# A nanobody against a bacterial DUF721 protein

The target is a bacterial protein containing a DUF721 domain.

Target sequence: MKNNDHKKNKPQPISGVIGKIMSSFGISKTYHGWMVVEKWSEIVGKELAQRSKAIRFEDGILYVAVTDDAWRQEISMKSDEIISQIHSYPFGRSTKQIRLLKH

Starting nanobody: QVQLQESGGGLVQAGGSLRLSCAASGGTLRLFTMAWFRQAPGKAREFAAGIRLSSGSTDYEDSVKGRFTISRDNAKNTMYLQMNSLKPEDTAVYYCAASVYILISSLSDPENYNYWGKGTQVTVSS

A model of the two together, with the target as the first chain:
């Protein structure tokens, strides 16, 4: 992903003209996916976040590292519900699936 | 965001019954757990009853087991607390709480709840 925002002092949420420019180049989907990574604990709660970490977002896939096999199986069984929860946030709508990784 | 509105509180004699209602509105977030907490004058807020919306499983504080029943009506997005055999010790402000967290281990931990109502007063006279 090419990111021209590094040339500007604008770490703030996308809005107005900046938001339209980023959407035109697909940067908005990457930024929104990155917000899911950053907000993981707030989205899923401290208990799930203690056992898992959203580590990156790429091409609609959220990669989540999970610390043990039992928790990875549990999260996998609830992946549709977790995706639905992510979609309830405006920045979460570009997340199409969750891929679980061993930690 | 989700708004929670409690109703059904009031004054009742010991031994009586009340049914509290909590209507959830205003959000697109799916709720996974709802609960009632209560706070008596001069005391900390304490868990009374909770329900996991996906499984229907419930949990109750020991002092209310057998007297209180938590339930919900999905069509109305409303949760209820049926309180029977009320005692003066049940006098408190009752708060509805809701959680968007998919997996929580304890229904009684207030940190697991994202949304809170303003509360409804229940007063049980001797």
């Amino acid at each position: 992903m090419k990111n021209n925002d590094h040339k500007k002092n604008k770490p703030q949420p996308i809005s107005g003209v900046i938001g339209k420019i980023m959407s035109s180049f697909g940067i908005s989907k990457t930024y929104h996916g990155w917000m899911v990574v950053e907000k993981w604990s707030e989205i899923v709660g401290k208990e799930l976040a203690q056992r898992s970490k959203a580590i990156r977002f790429e091409d609609g896939i959220l990669y989540v590292a999970v610390t043990d096999d039992a928790w990875r199986q549990e999260i996998s069984m609830k992946s549709d519900e977790i995706i639905s929860q992510i979609h309830s946030y405006p920045f979460g709508r570009s997340t199409k699936q969750i891929r679980l990784l061993k930690h | 965001q989700v708004q929670l509105q409690e109703s059904g509180g009031g004054l009742v004699q010991a031994g009586g019954s009340l049914r509290l209602s909590c209507a959830a509105s205003g959000g697109t977030l799916r709720l996974f757990t709802m609960a009632w907490f209560r706070q008596a004058p001069g005391k900390a807020r304490e868990f009374a009853a909770g329900i996991r919306l996906s499984s229907g499983s419930t949990d109750y504080e020991d002092s209310v087991k057998g007297r209180f029943t938590i339930s919900r009506d999905n069509a109305k997005n409303t949760m209820y607390l049926q309180m029977n055999s009320l005692k003066p010790e049940d006098t408190a402000v009752y708060y509805c709480a809701a959680s968007v967290y998919i997996l929580i281990s304890s229904l009684s931990d207030p940190e697991n709840y994202n949304y809170w109502g303003k509360g409804t007063q229940v007063t049980v006279s001797s």

The largely helical site joins two stretches of the target, Glu42 to Leu48 and Lys78 to Pro90, both mixing charged and nonpolar side chains. The nanobody meets it with its CDR1 and CDR3 loops. Numbering is sequential along each chain. All structures and binding effects described here are computed, not measured.

## Phe30, Arg101 and Phe103

Introduced into the binder, phenylalanine in place of both Arg30 and Leu103, with arginine in place of Tyr101, compromises predicted affinity. Originally, Arg30 forms a salt bridge with target Glu81, Tyr101 covers target Ile43 to Gly45, and Leu103 rests against target Leu48, Trp71, Glu74 and Lys78. Phenylalanine cannot keep that salt bridge, but the mutant's pose is too uncertain to establish a cause. The starting nanobody remains the current lead.

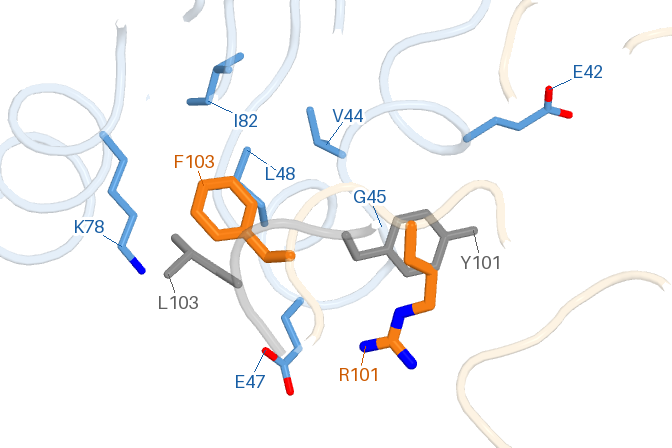
Phe103 and Arg101 (orange) replace leucine and tyrosine (gray), with target Val44, Glu47 and Leu48 in blue. Each close-up shows one of several predicted models, with close polar atoms joined by dashes; the text counts only contacts that most of the models share.

## Tyr30, Val103 and Leu106

For tyrosine in place of Arg30, valine in place of Leu103 and leucine in place of Ser106, the computed effect on binding is unfavorable. Ser106 only grazes target Glu47, so losing the arginine's charge or the leucine's reach may matter more, although no reliable pose confirms this.

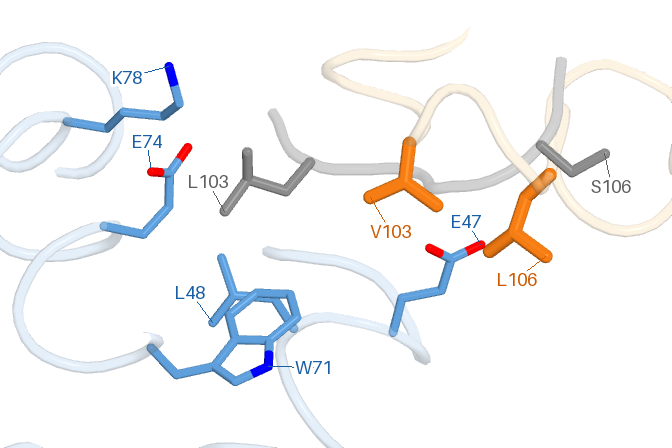
Val103 and Leu106, overlaid on the earlier pose, with target Glu47, Leu48 and Trp71.

## Leu32, Met100 and Tyr104

With leucine in place of Phe32, methionine in place of Val100 and tyrosine in place of Ile104, engagement is expected to remain about steady. Leucine might preserve Phe32's packing against target Glu81, Val100 bonds to target Gln85 through its backbone, and Ile104 scarcely reaches the target. This could explain the tolerance, though the new contacts are unresolved. None of the substitutions is kept.

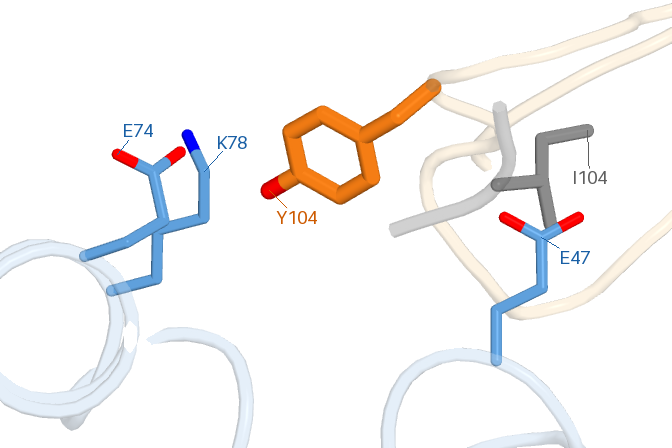
Tyr104, overlaid on the earlier pose, with target Glu47, Glu74 and Lys78.

## Arg29, Leu30 and Met32

Arginine in place of Leu29, leucine in place of Arg30 and methionine in place of Phe32 roughly conserve predicted affinity. The original residues touch target Ser88, Tyr89 and Glu81. Without a dependable pose, the tolerance for losing Arg30's salt bridge goes unexplained. The current lead stands.

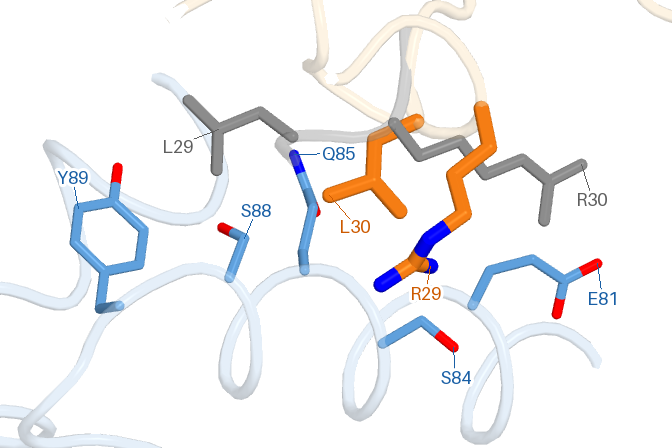
The Leu30 and Arg29 substitutions, with target Glu81, Ser88 and Tyr89.

## Pro102 and Tyr103

For proline in place of Ile102 and tyrosine in place of Leu103, the predicted effect on binding is strongly favorable. Ile102 lies against target Lys78, Glu81, Ile82 and Gln85, whereas proline settles on target Val44 and Ile82. Tyr103 keeps target Leu48, Trp71 and Lys78 and exchanges Glu74 for Glu47. In CDR1, the backbones of Thr28 and Arg30 gain hydrogen bonds to target Ser88 and Gln85, respectively.

Proline may stiffen the loop, while tyrosine's ring and hydroxyl may suit a partly nonpolar, partly charged surface. Their contributions cannot be separated, and both enter the current lead.

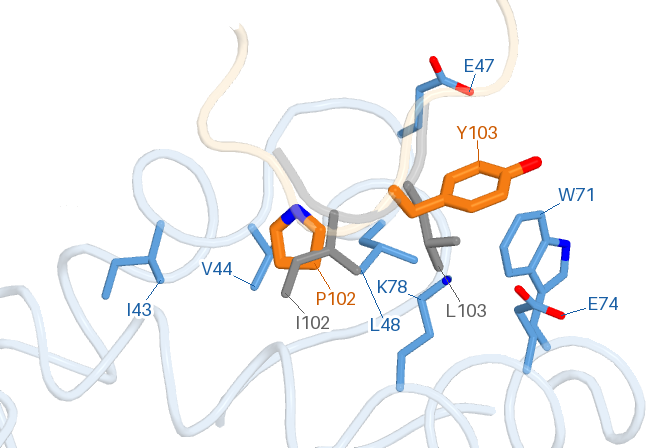
The Tyr103 and Pro102 substitutions, with target Val44, Glu47, Leu48 and Trp71.

## Ile29 and Arg32

With isoleucine in place of Leu29 and arginine in place of Phe32, modelled engagement fades. Leu29 nestles against target Gln85, Ser88 and Tyr89, but isoleucine finds no lasting contact. Arg32 trades packing on target Glu81 and Gln85 for a hydrogen bond to Gln85. CDR1 appears to loosen, losing both recently gained backbone bonds and Arg30's salt bridge.

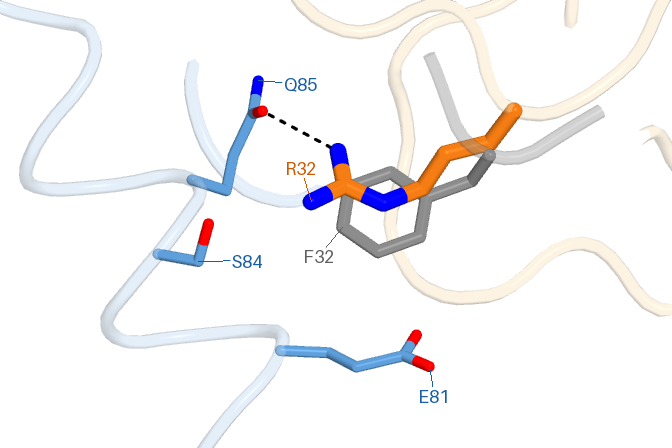
The Arg32 substitution, with target Glu81, Ser84 and Gln85.

## Ile29 and Ala101

Isoleucine in place of Leu29 and alanine in place of Tyr101 severely compromise predicted affinity. Alanine probably cannot reproduce tyrosine's cover of target Val44 and Gly45, so both loops may lose packing at once. The mutant cannot be placed reliably.

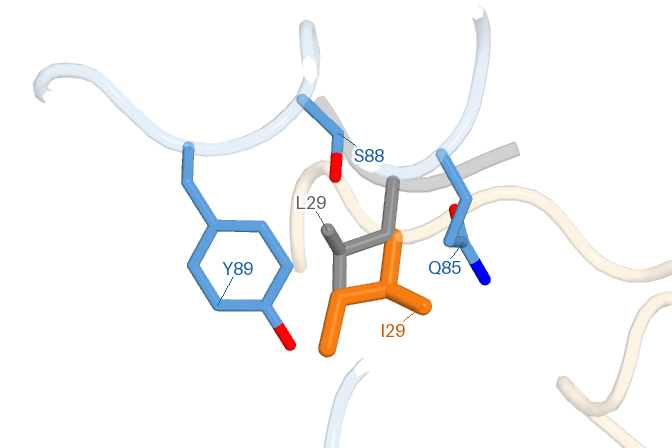
The Ile29 substitution, with target Gln85, Ser88 and Tyr89.

## Ile102 and Arg109

For isoleucine in place of Pro102 and arginine in place of Asp109, the computed effect on binding is strongly unfavorable. Isoleucine keeps target Ile82 but exchanges Val44 for Glu81, and neither residue at binder position 109 makes a stable contact. The backbone bonds of Thr28 and Arg30 disappear, suggesting that CDR3 influences how CDR1 sits.

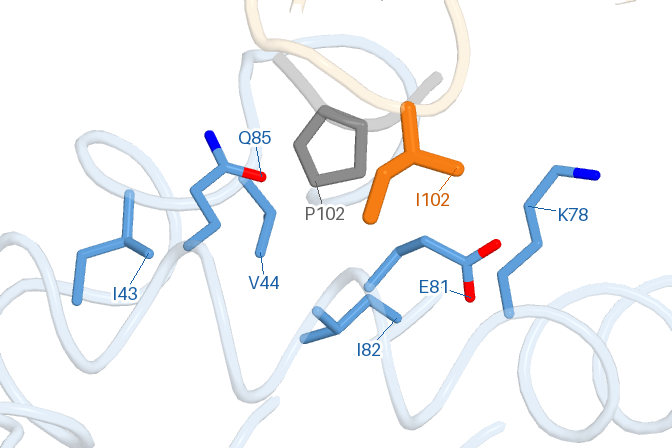
The Ile102 substitution, with target Val44, Glu81 and Ile82.

## Ser28, Arg32 and Ala101

With serine in place of Thr28, arginine in place of Phe32 and alanine in place of Tyr101, engagement is expected to fade sharply. Serine could retain Thr28's hydrogen bonds to target Ser88, so removing two packing rings seems the likelier cause, though the pose is uncertain.

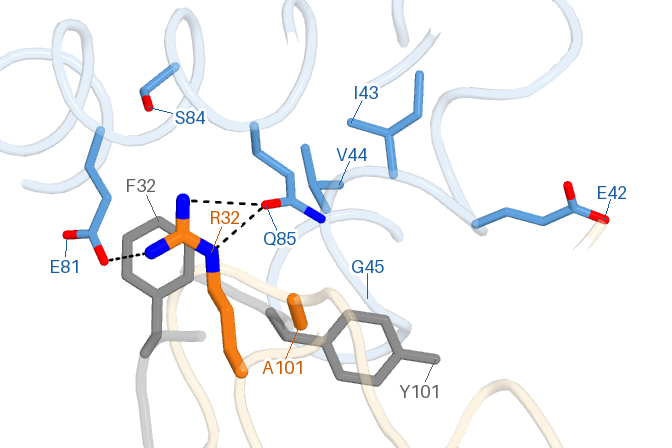
The Arg32 and Ala101 substitutions, with target Val44, Gly45, Glu81 and Gln85.

## Tyr32, Thr101 and Tyr112

Tyrosine in place of both Phe32 and Asn112, with threonine in place of Tyr101, greatly lowers predicted affinity. Asn112 only brushes target Glu47. Added bulk there, or lost cover of target Val44 and Gly45, could be responsible, but no trustworthy pose distinguishes them.

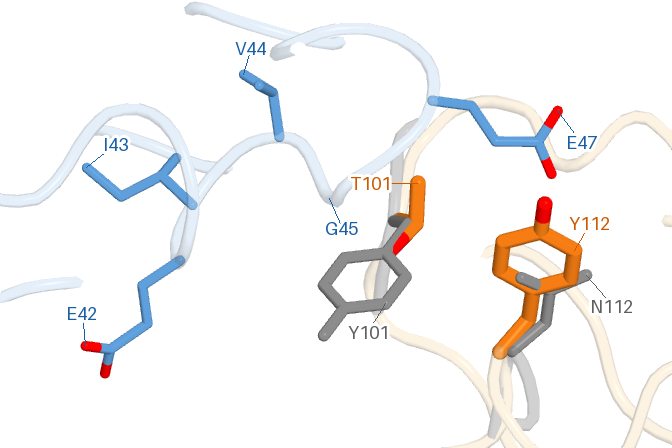
Thr101 and Tyr112, overlaid on the earlier pose, with target Val44, Gly45 and Glu47.

## Gly30, Val102 and Ile105

For glycine in place of Arg30, valine in place of Pro102 and isoleucine in place of Ser105, the predicted effect on binding is very unfavorable. Glycine gives up the bonds to target Glu81 and Gln85, and neighboring Leu29 leaves target Ser88 and Tyr89. Valine keeps target Ile82 but shifts from Val44 to Lys78 and Glu81. Ile105 retains the backbone bond to target Glu47 and replaces serine's side-chain bond with packing against target Glu47, Arg51 and Trp71. The added packing apparently fails to repay these losses.

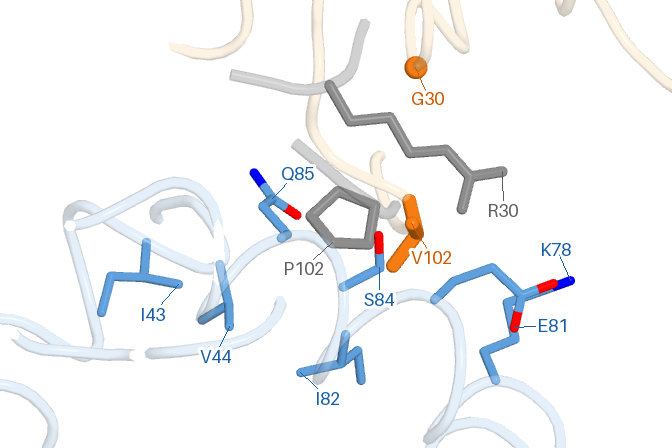
The Val102 and Gly30 substitutions, with target Val44, Glu81, Ile82 and Gln85.

## Arg32, Ala101 and Ile102

With arginine in place of Phe32, alanine in place of Tyr101 and isoleucine in place of Pro102, modelled engagement intensifies. Arg32 preserves the packing on target Glu81 and Gln85, adding a salt bridge to the first and a hydrogen bond to the second. Binder Arg30 turns from target Glu81 to Ser84. Ala101 only skims the surface, but Ile102 makes a backbone-to-backbone hydrogen bond with target Ile43 and contacts Lys78, Glu81, Ile82 and Gln85.

Proline lacks the amide hydrogen that isoleucine can donate, and a small neighbor may let that backbone approach. Each substitution has appeared in a poorer mutant, which suggests that context matters. All three join the current lead.

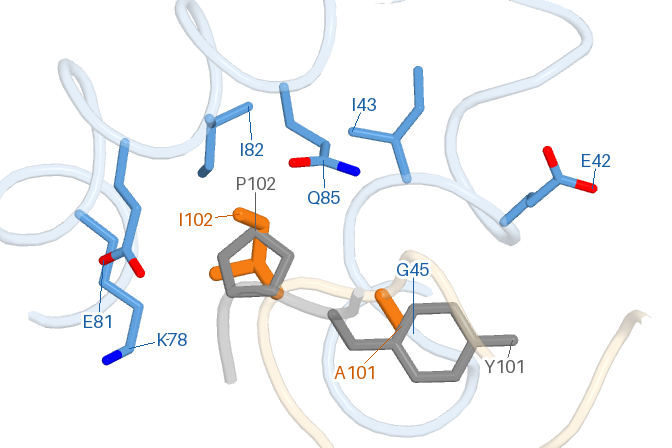
The Ile102 and Ala101 substitutions, with target Ile43, Glu81, Ile82 and Gln85.

## Ile29, Arg109 and Asp112

Isoleucine in place of Leu29, arginine in place of Asp109 and aspartate in place of Asn112 improve predicted affinity. Ile29 keeps target Tyr89 but releases Ser88, which gains a bond to the backbone of binder Arg30. The charge reversal at 109 moves its salt bridge from target Lys46 to Glu47, while binder Glu111 exchanges its salt bridge with Lys46 for a backbone hydrogen bond. Asn112 hardly touches the target, whereas Asp112 sits near the like charge of Glu47, a repulsion that Arg109 may offset. This mutant becomes the current lead.

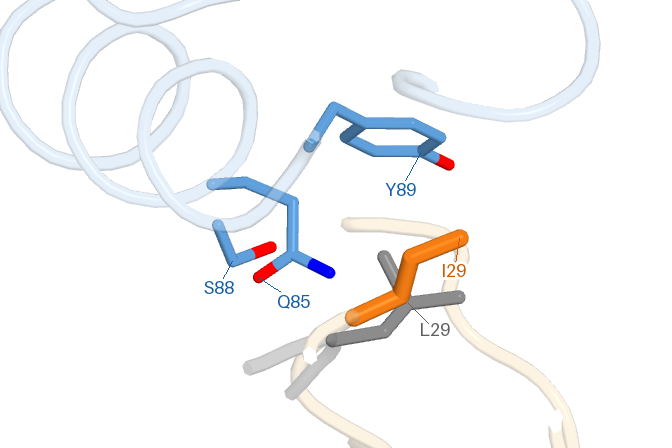
The Ile29 substitution, with target Gln85, Ser88 and Tyr89.

## Arg29 and Gly100

For arginine in place of Ile29 and glycine in place of Val100, the computed effect on binding is strongly unfavorable. Arg29 abandons target Tyr89. Glycine retains the backbone bond to target Gln85 but loses valine's contact with target Glu42. Lost packing and a more flexible CDR3 are plausible causes.

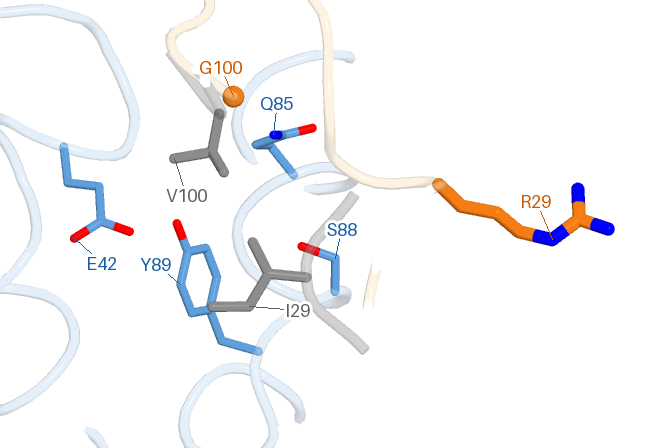
The Gly100 and Arg29 substitutions, with target Glu42, Gln85 and Tyr89.

## Leu29, Phe32 and Pro102

With leucine in place of Ile29, phenylalanine in place of Arg32 and proline in place of Ile102, engagement is expected to fall steeply. The new pose is unresolved, but phenylalanine cannot form a salt bridge with target Glu81, nor can proline donate a backbone hydrogen bond to target Ile43.

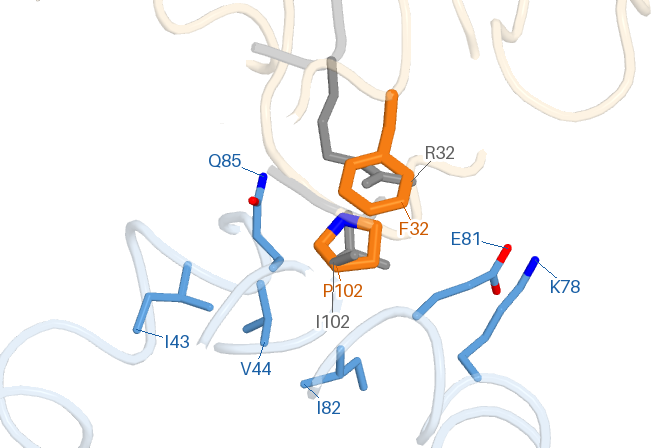
The Pro102 and Phe32 substitutions, with target Ile43, Glu81 and Gln85.

## Lys100, Phe102 and Trp111

Lysine in place of Val100, phenylalanine in place of Ile102 and tryptophan in place of Glu111 severely compromise predicted affinity. The replaced residues bond through their backbones to target Gln85, Ile43 and Lys46, respectively. Larger side chains may obstruct such close approach, though no reliable pose shows it.

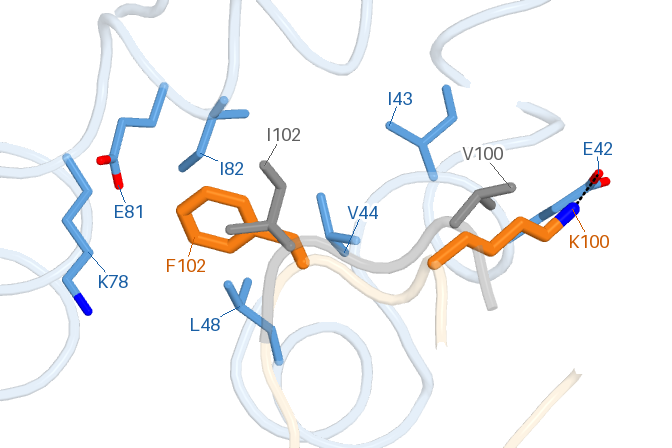
The Phe102 and Lys100 substitutions, with target Glu42, Ile43, Val44 and Ile82.

## The resulting design and the target's preferences

The best design carries Ile29, Arg32, Ala101, Tyr103, Arg109 and Asp112. Its interface is modelled with confidence, and it is predicted to bind far better than the starting nanobody.

Final sequence: QVQLQESGGGLVQAGGSLRLSCAASGGTIRLRTMAWFRQAPGKAREFAAGIRLSSGSTDYEDSVKGRFTISRDNAKNTMYLQMNSLKPEDTAVYYCAASVAIYISSLSRPEDYNYWGKGTQVTVSS

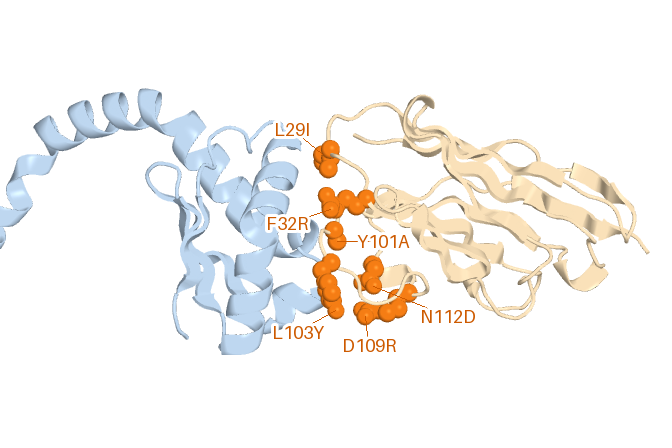
The whole complex, with the target pale blue, the binder pale orange and side chains that differ from the start as orange spheres.

In CDR1, the predictions favor an aliphatic residue at 29 against target Tyr89 and an arginine, finally at 32, paired with target Glu81. Binder Thr28 and Arg30 supply hydrogen bonds to target Ser88 and, for Arg30, Gln85.

In CDR3, they favor valine at 100 against target Glu42, and alanine at 101 beside an isoleucine at 102 that covers target Val44 and Ile82. Tyr103 rests on target Glu47 and Leu48, and the backbones of 102 and 103 pair with those of target Ile43 and Val44. A hydroxyl at 105 and a positive charge at 109 complement target Glu47.

They disfavor mutants with glycine at 30 or 100, added bulk at 100, 102 and 111 together, or a small residue at 101 next to Pro102. Because every mutant combines substitutions, these preferences apply to combinations more securely than to any single residue.